# Editing a minibinder against a Haloarculaceae flavin-nucleotide-binding protein

The target was a flavin-nucleotide-binding protein from Haloarculaceae.

Target sequence: MDTDIAFAYTKGMPDDAVRDRLTASESGVLALADGDDAYAFPVFHHYEGGSLYFRLGETSESEKSAYLDATETATYVVTETAATPDAESWTGWSIVARGPITAIPDGDPAYEAVEINERYAPIRVFDEPTDEMDVTLYELAIEELTGRQN

Starting minibinder: GYEEDYAEAARLLRELVAEFRDELDDYARRFFEISANQMARARELGDISELRLKRLEAVLARYSESNPAFRARADEFLRYFRPGFELQEREN

This is the structural model for those sequences.
């Protein structure tokens, strides 16, 4: 270990802790891509073994819609960092989930079973509200799931 | 345990997609492929979402209703999975 670098290193997170923290957490950052053009935004999530679910509001011209269609692999990040100002070193953890993201069609039985539809309003990207915004449930099917912690 | 069952499930789904590629729409092909990829990596029961498994049952049923050859392959998939991994054929 290089001793010139103050406390930048983290440790792997046990699988149980990853699952517990994803379950206990409510929000993170979803990153989408159109080729090399990245687009990321905060969202609420619902985690159920192997998948993350997002309730996303869209219009036909929204940037989110175009990136959701283009993305081959989405990335979702949940993080918690920094103790109080009195801490001499940082503490925290981060979780990264990666996989394809797809829309769940209306009327799908899975759509009815996901509690996120009843708990959270979609986070809006712009402050121009419209009653015509479509809200669609998306599933990130996790293929890679890693956690780091102090 | 479950790792061997999931590996066989992945194989069966990939064979099903290959055999029926021209009959499946783009959504179903992608859905089965993603499910197979997750099954190939799964090591325990909770590694695949129950919501995805419920959707898998529904998509399999959709194509099984009008295609006896597809139904035979879907039934082979079902017989491999014991009671803890079930397809629902009943519709309300």
């Amino acid at each position: 270990m290089d001793t010139d670098i103050a406390f930048a290193y983290t440790k792997g997170m046990p699988d149980d802790a990853v699952r517990d923290r994803l379950t206990a957490s409510e929000s993170g950052v979803l990153a989408l891509a159109d080729g090399d053009d990245a687009y990321a935004f905060p969202v609420f999530h619902h985690y159920e073994g192997g998948s993350l679910y997002f309730r996303l509001g869209e219009t036909s011209e929204s940037e989110k819609s175009a990136y959701l269609d283009a993305t081959e692999t989405a990335t979702y990040v949940v993080t918690e960092t920094a103790a109080t100002p009195d801490a001499e070193s940082w503490t925290g953890w981060s979780i990264v989930a990666r996989g394809p993201i797809t829309a769940i069609p209306d009327g799908d039985p899975a759509y009815e079973a996901v509690e996120i539809n009843e708990r959270y309003a979609p986070i809006r990207v712009f402050d121009e509200p419209t009653d015509e915004m479509d809200v669609t449930l998306y599933e990130l099917a996790i293929e890679e799931l890693t956690g780091r912690q102090n | 345990g479950y790792e061997e069952d999931y590996a066989e499930a992945a194989r069966l789904l990939r064979e099903l997609v290959a055999e029926f590629r021209d009959e499946l729409d783009d959504y179903a092909r992608r859905f089965f492929e993603i499910s197979a990829n997750q099954m190939a990596r799964a090591r325990e029961l909770g590694d695949i979402s129950e919501l995805r498994l419920k959707r898998l049952e529904a998509v399999l049923a959709r194509y099984s209703e009008s295609n006896p050859a597809f139904r035979a392959r879907a039934d082979e998939f079902l017989r491999y999975f014991r009671p803890g991994f079930e397809l629902q054929e009943r519709e309300n």

All structures and effects on binding described here were predicted by computation, and none was measured.

## 1. R52L

The R52L edit, in binder helix 3, was predicted to impair binding severely. The arginine had formed a salt bridge with target E139, which a short, neutral leucine cannot do. Losing that charge pair was a plausible cause, but the mutant could not be placed reliably on the target, so its contacts remained uncertain.

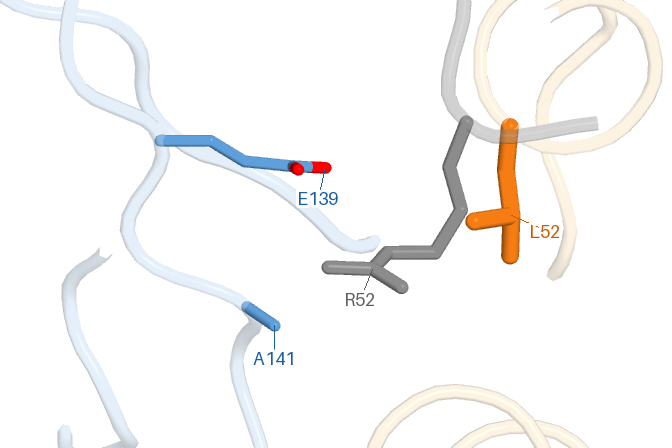
R52L laid onto the earlier pose near target E139 and A141, with the old side chain gray, the new one orange and target residues blue. Dashes in these pictures mark polar contacts in a single prediction; only those that persist from model to model count as bonds in the text.

## 2. R52Q

Glutamine at the same position also underperformed badly in silico. It gave up the salt bridge to target E139 and instead lay against target G49, hydrogen-bonding to its backbone. The binder shifted, and helix 2 lost contacts with target P100, A141 and I142. Together, the leucine and glutamine mutants suggested that this site needed arginine's charge and reach.

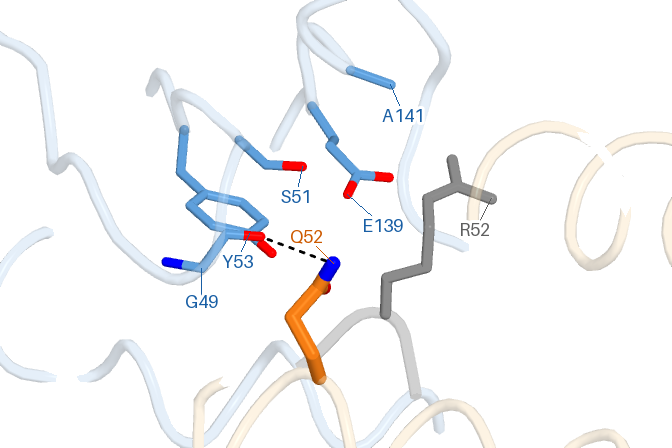
R52Q with target G49, S51, Y53, E139 and A141.

## 3. I48E

I48E, in the binder loop between helices 2 and 3, was predicted to be harmful. The isoleucine had only grazed target G49, and the glutamate found no lasting partner. The cost may have arisen next door, where binder S49 lost its hydrogen bonds to target Y53 and the G49 backbone. New hydrogen bonds from binder R52 and R55 evidently did not compensate.

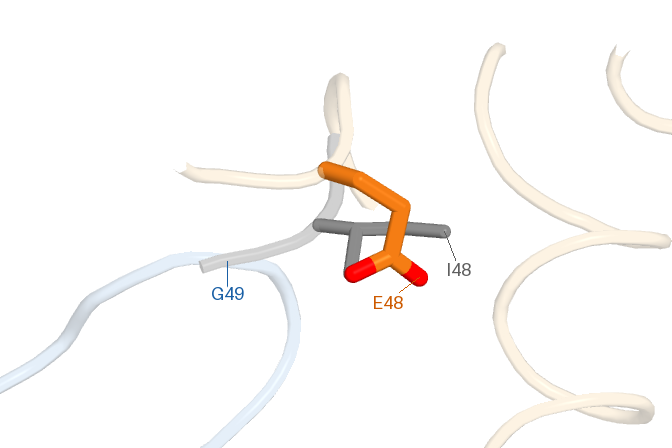
I48E beside target G49, with the old binder laid onto the new pose.

## 4. D47Y

The neighbouring loop edit, D47Y, was predicted to be very damaging. The aspartate had sat at the fringe of target R19, G49 and G50. Tyrosine packed against R19 and G49, and binder L45 reached target I142, so the contacts did not explain the result. Aspartate often stabilises turns, and that role or its charge near R19 may have been missed.

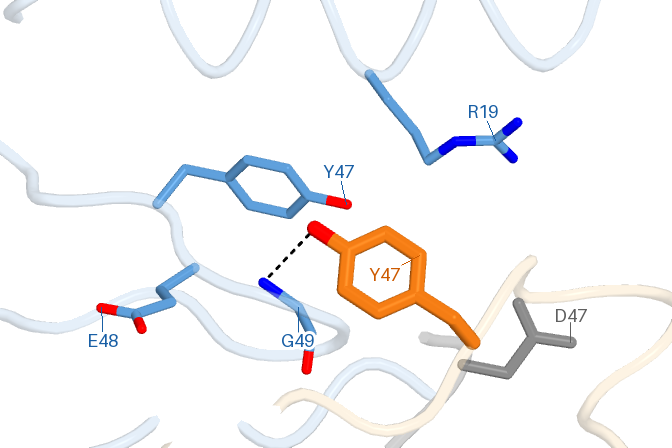
D47Y with target R19, Y47, E48 and G49.

## 5. L51H

In helix 3, L51H underperformed the baseline by a wide margin in silico. Leucine had rested on target E48 and Y53, whereas histidine kept Y53 but traded E48 for target Y111 and I116. Other contacts formed, but binder Y27 left target P105 and binder S49 lost its backbone hydrogen bond to target G49. A polar ring seemed a poor substitute for leucine's aliphatic packing.

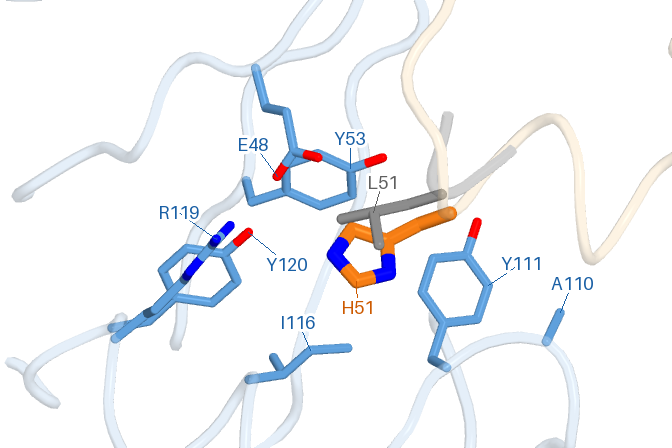
L51H among target residues including E48, Y53, Y111 and I116.

## 6. A72E

A72E, in helix 4, was predicted to improve binding, and this mutant replaced the starting design as the baseline. Neither alanine nor glutamate touched the target consistently, so no direct contact accounted for the gain. An effect on the binder's own helix or charge distribution was possible, though only a guess.

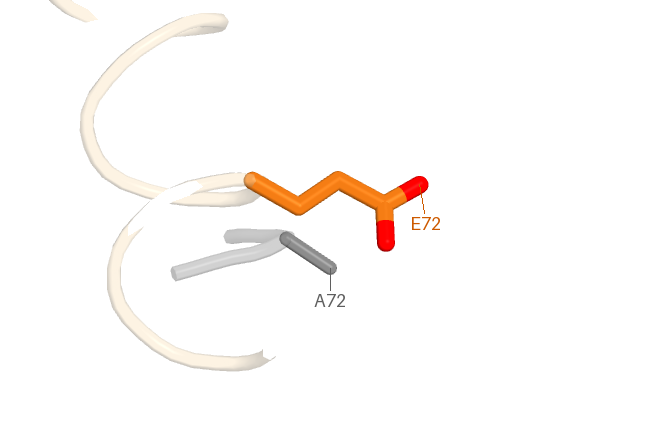
A72E, with no target residue near enough to draw.

## 7. I34V

Shortening I34 to valine in helix 2 was predicted to be highly harmful. Isoleucine had packed against target P100, while valine only brushed target A141. Binder Q38 also lost its contacts with target A141 and the I142 backbone, although binder R41 picked up the latter. One methylene group apparently mattered for seating the helix on this nonpolar patch.

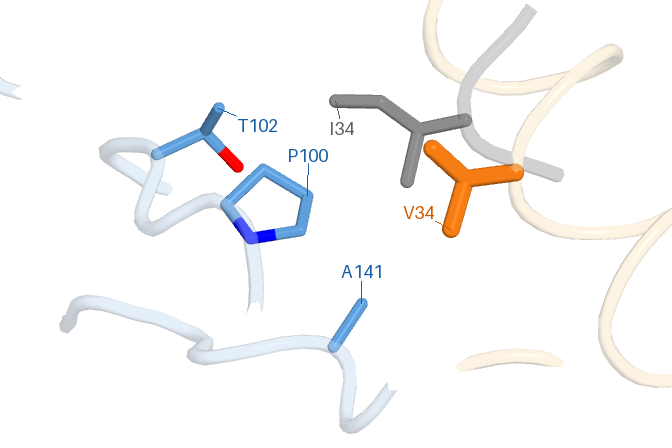
I34V with target P100, T102 and A141.

## 8. V59H

The helix 3 mutant V59H outperformed the baseline in silico and was carried forward, with A72E retained. Valine had made no persistent contact, but histidine hydrogen-bonded to target D108, whose carboxylate suits a hydrogen-bond donor.

The binder also settled into a different pose. Its Y27 gained packing on target T102 as its R30 lost it, its I34 moved from target P100 to A141, and its Q38 packed on target G50 instead of A141. The gain could have come from the new bond, the reseating or both.

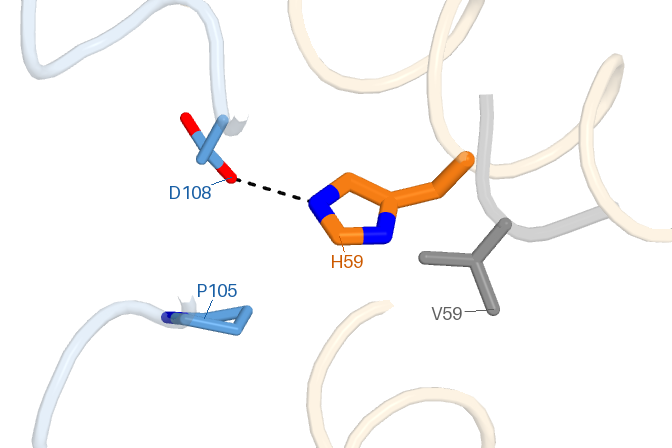
V59H with target P105 and D108.

## 9. R55Y

R55Y, a turn earlier in helix 3, was predicted to impair binding greatly. In the new baseline, this arginine formed salt bridges with target D108 and E139, hydrogen-bonded to target Y53 and packed on target D108 and P109. Tyrosine lay against target I104, Y111 and I116 instead, and the binder moved. Hydrophobic packing seemed unable to replace a positive charge between acidic side chains.

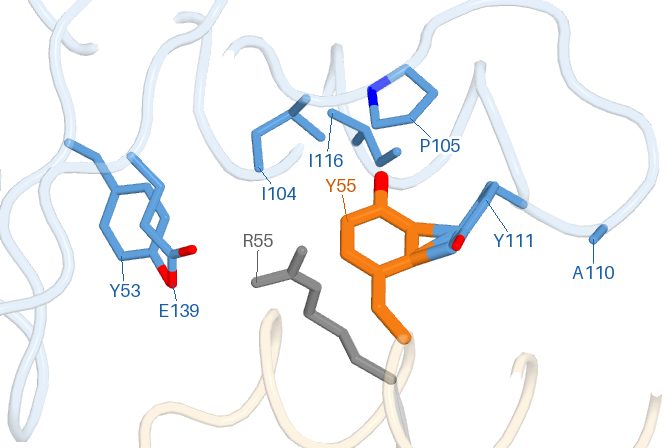
R55Y among target residues including Y53, I104, Y111, I116 and E139.

## 10. Y27Q

On helix 2, Y27Q was predicted to be damaging. Tyrosine had lain across target T102 and P105, and glutamine held on to neither. The pose changed, with new contacts around binder L45 and D47 but losses at binder I34, Q38 and R41. Aromatic rings pack well on proline, and this one may have pinned its end of the helix.

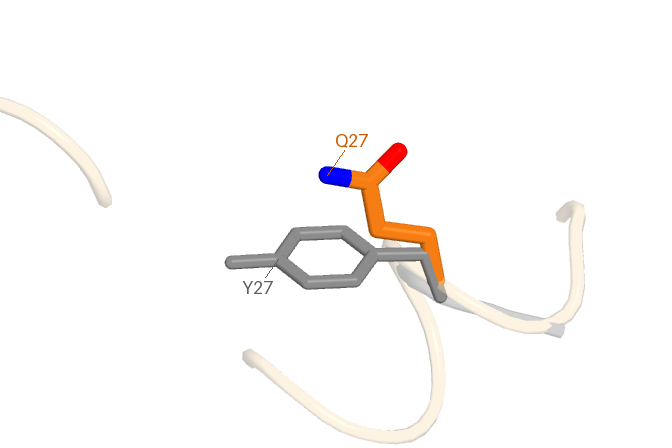
Y27Q with the old binder laid onto the new pose and no target residue within drawing range.

## 11. Y27F

The more conservative Y27F likewise underperformed in silico. Phenylalanine kept the ring, yet did not sustain the packing on target T102 and P105. Aromatic character alone therefore appeared insufficient. The hydroxyl may have helped position the ring, although the tyrosine had shown no steady hydrogen bond to the target.

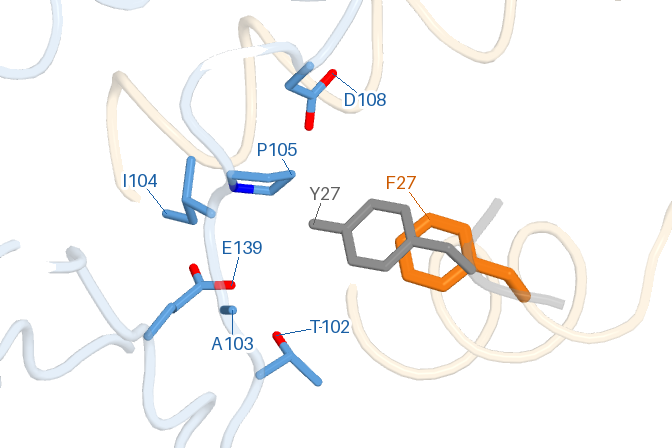
Y27F with target T102 through P105, D108 and E139.

## 12. R30A

Cutting R30 back to alanine in helix 2 was predicted to do great harm. The arginine had only skimmed target P100 and T102, which hardly explained so large an effect. With alanine out of contact, however, the binder shifted, its Y27 leaving target T102 and P105 and its I34 leaving target A141. The long side chain perhaps supported the packing of these neighbours.

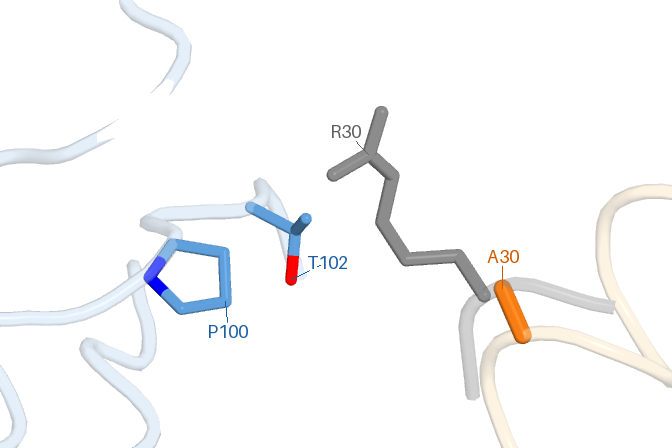
R30A with target P100 and T102.

## 13. S49D

Back in the loop, S49D underperformed sharply in silico. Serine had packed against target E48. Aspartate instead contacted target G49 and hydrogen-bonded to the G50 backbone, while binder R41 lost its packing on target E143. Placing a carboxylate near the acidic E48 plausibly cost more than the new hydrogen bond returned.

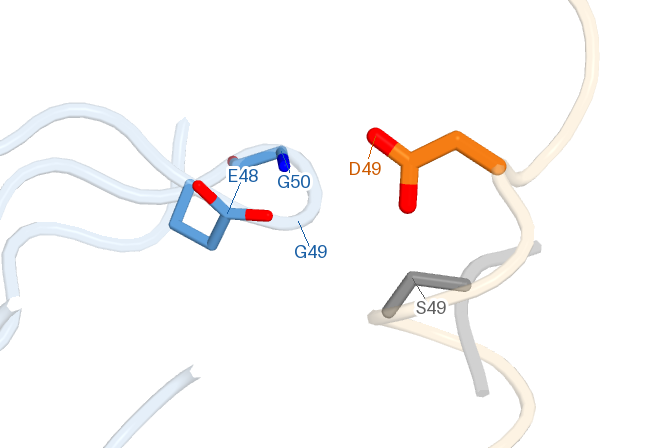
S49D with target E48, G49 and G50.

## 14. L56I

L56I, in helix 3, was predicted to be harmless but brought no clear benefit, so the baseline kept leucine. Neither side chain engaged the target steadily. Exchanging hydrophobic isomers outside the contact surface presumably left the interface much as it was.

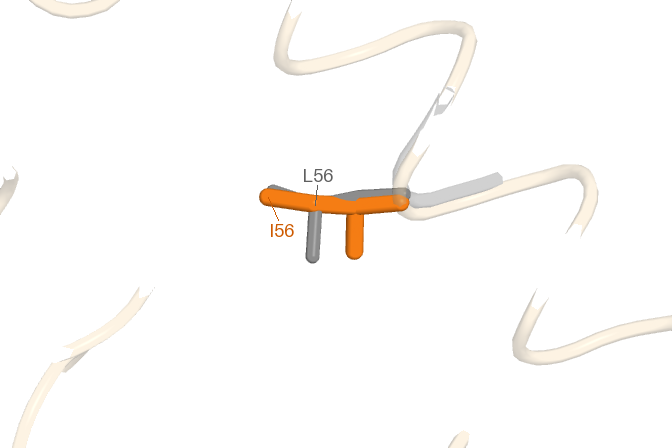
L56I, with no target residue close enough to show.

## 15. R43Q

Predicted binding was essentially unchanged by R43Q, late in helix 2, and the edit was not adopted. Arginine had made glancing contact with target D15 and R19, and glutamine still grazed R19. The positive charge seemed to contribute little at this edge, where the target offered both an acid and a base.

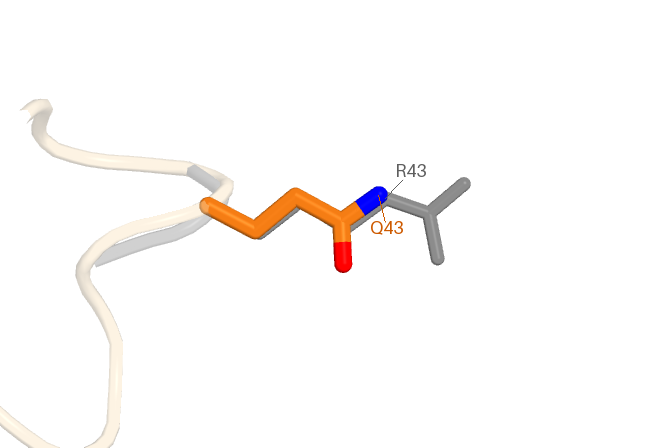
R43Q, shown without target residues because none lay near enough.

## 16. Y27R

Arginine in place of Y27 was predicted to impair binding. It lost the packing on target T102 and P105 and found no stable alternative. As the pose shifted, binder L45 and S49 gained contacts, but binder I34, R41 and L51 lost packing on target A141, E143 and E48, respectively. Like glutamine and phenylalanine, arginine pointed to a specific fit for tyrosine.

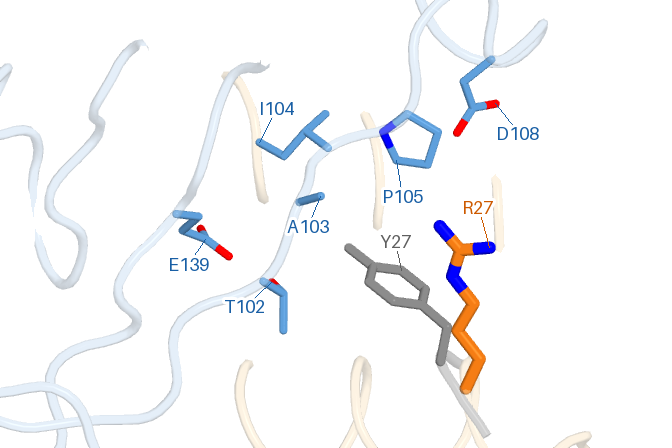
Y27R with target T102 through P105, D108 and E139.

## 17. A58T

The helix 3 edit A58T was predicted to be tolerated, with no clear advantage, and alanine stayed. Both residues packed on target P109, and in the mutant binder K54 touched that proline too. There appeared to be room for a slightly larger side chain, but little reward for filling it.

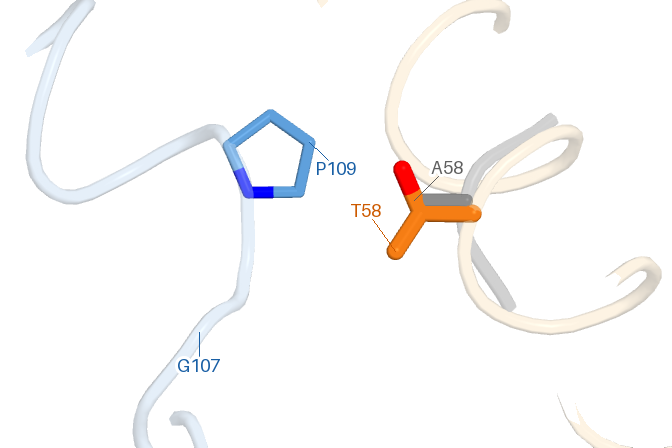
A58T with target G107 and P109.

## The best design and what the predictions favored

The best design carried A72E and V59H. It far outperformed the starting minibinder in silico, and its interface was modelled with confidence.

Final sequence: GYEEDYAEAARLLRELVAEFRDELDDYARRFFEISANQMARARELGDISELRLKRLEAHLARYSESNPAFRERADEFLRYFRPGFELQEREN

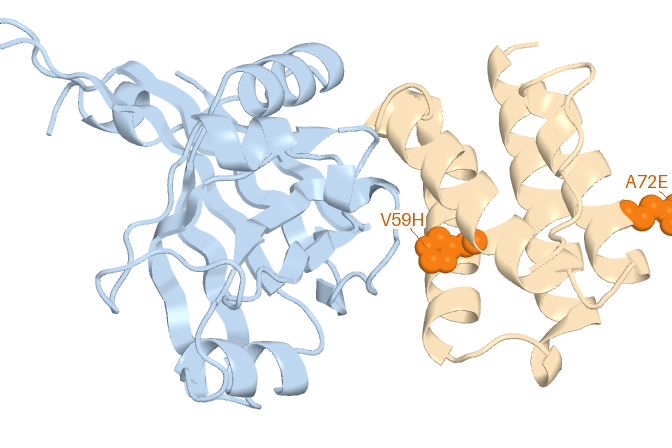
The final complex, with the target pale blue, the binder pale orange and the side chains from A72E and V59H as orange spheres.

On binder helix 3, the predictions favored positive charges and hydrogen-bond donors facing the target's acidic D108 and E139. Binder R52 paired with E139, R55 bridged both acids, and H59 hydrogen-bonded to D108. Beside them, leucine was preferred at 51, against target E48, Y53 and A110.

On helix 2, they favored tyrosine at 27 over target T102 and P105, isoleucine at 34 against target A141, and arginine at 30 despite its light contact. Binder Q38, R41 and E44 added hydrogen bonds to target G50 and S51, E143 and R19, respectively, but were never varied. Away from the interface, glutamate was preferred at binder position 72 for reasons the contacts did not reveal, while the modest edits at 43, 56 and 58 made little difference.

The predictions argued against removing the arginines at 30, 52 or 55, shortening I34, replacing Y27 or putting a polar ring at 51. In the binder loop, they disfavored a bulky aromatic at 47 and new acids at 48 or 49. Several of these mutants gained contacts and still fared worse, so the modelled target appeared to reward matched charges and a well-seated helix 2 more than extra packing elsewhere.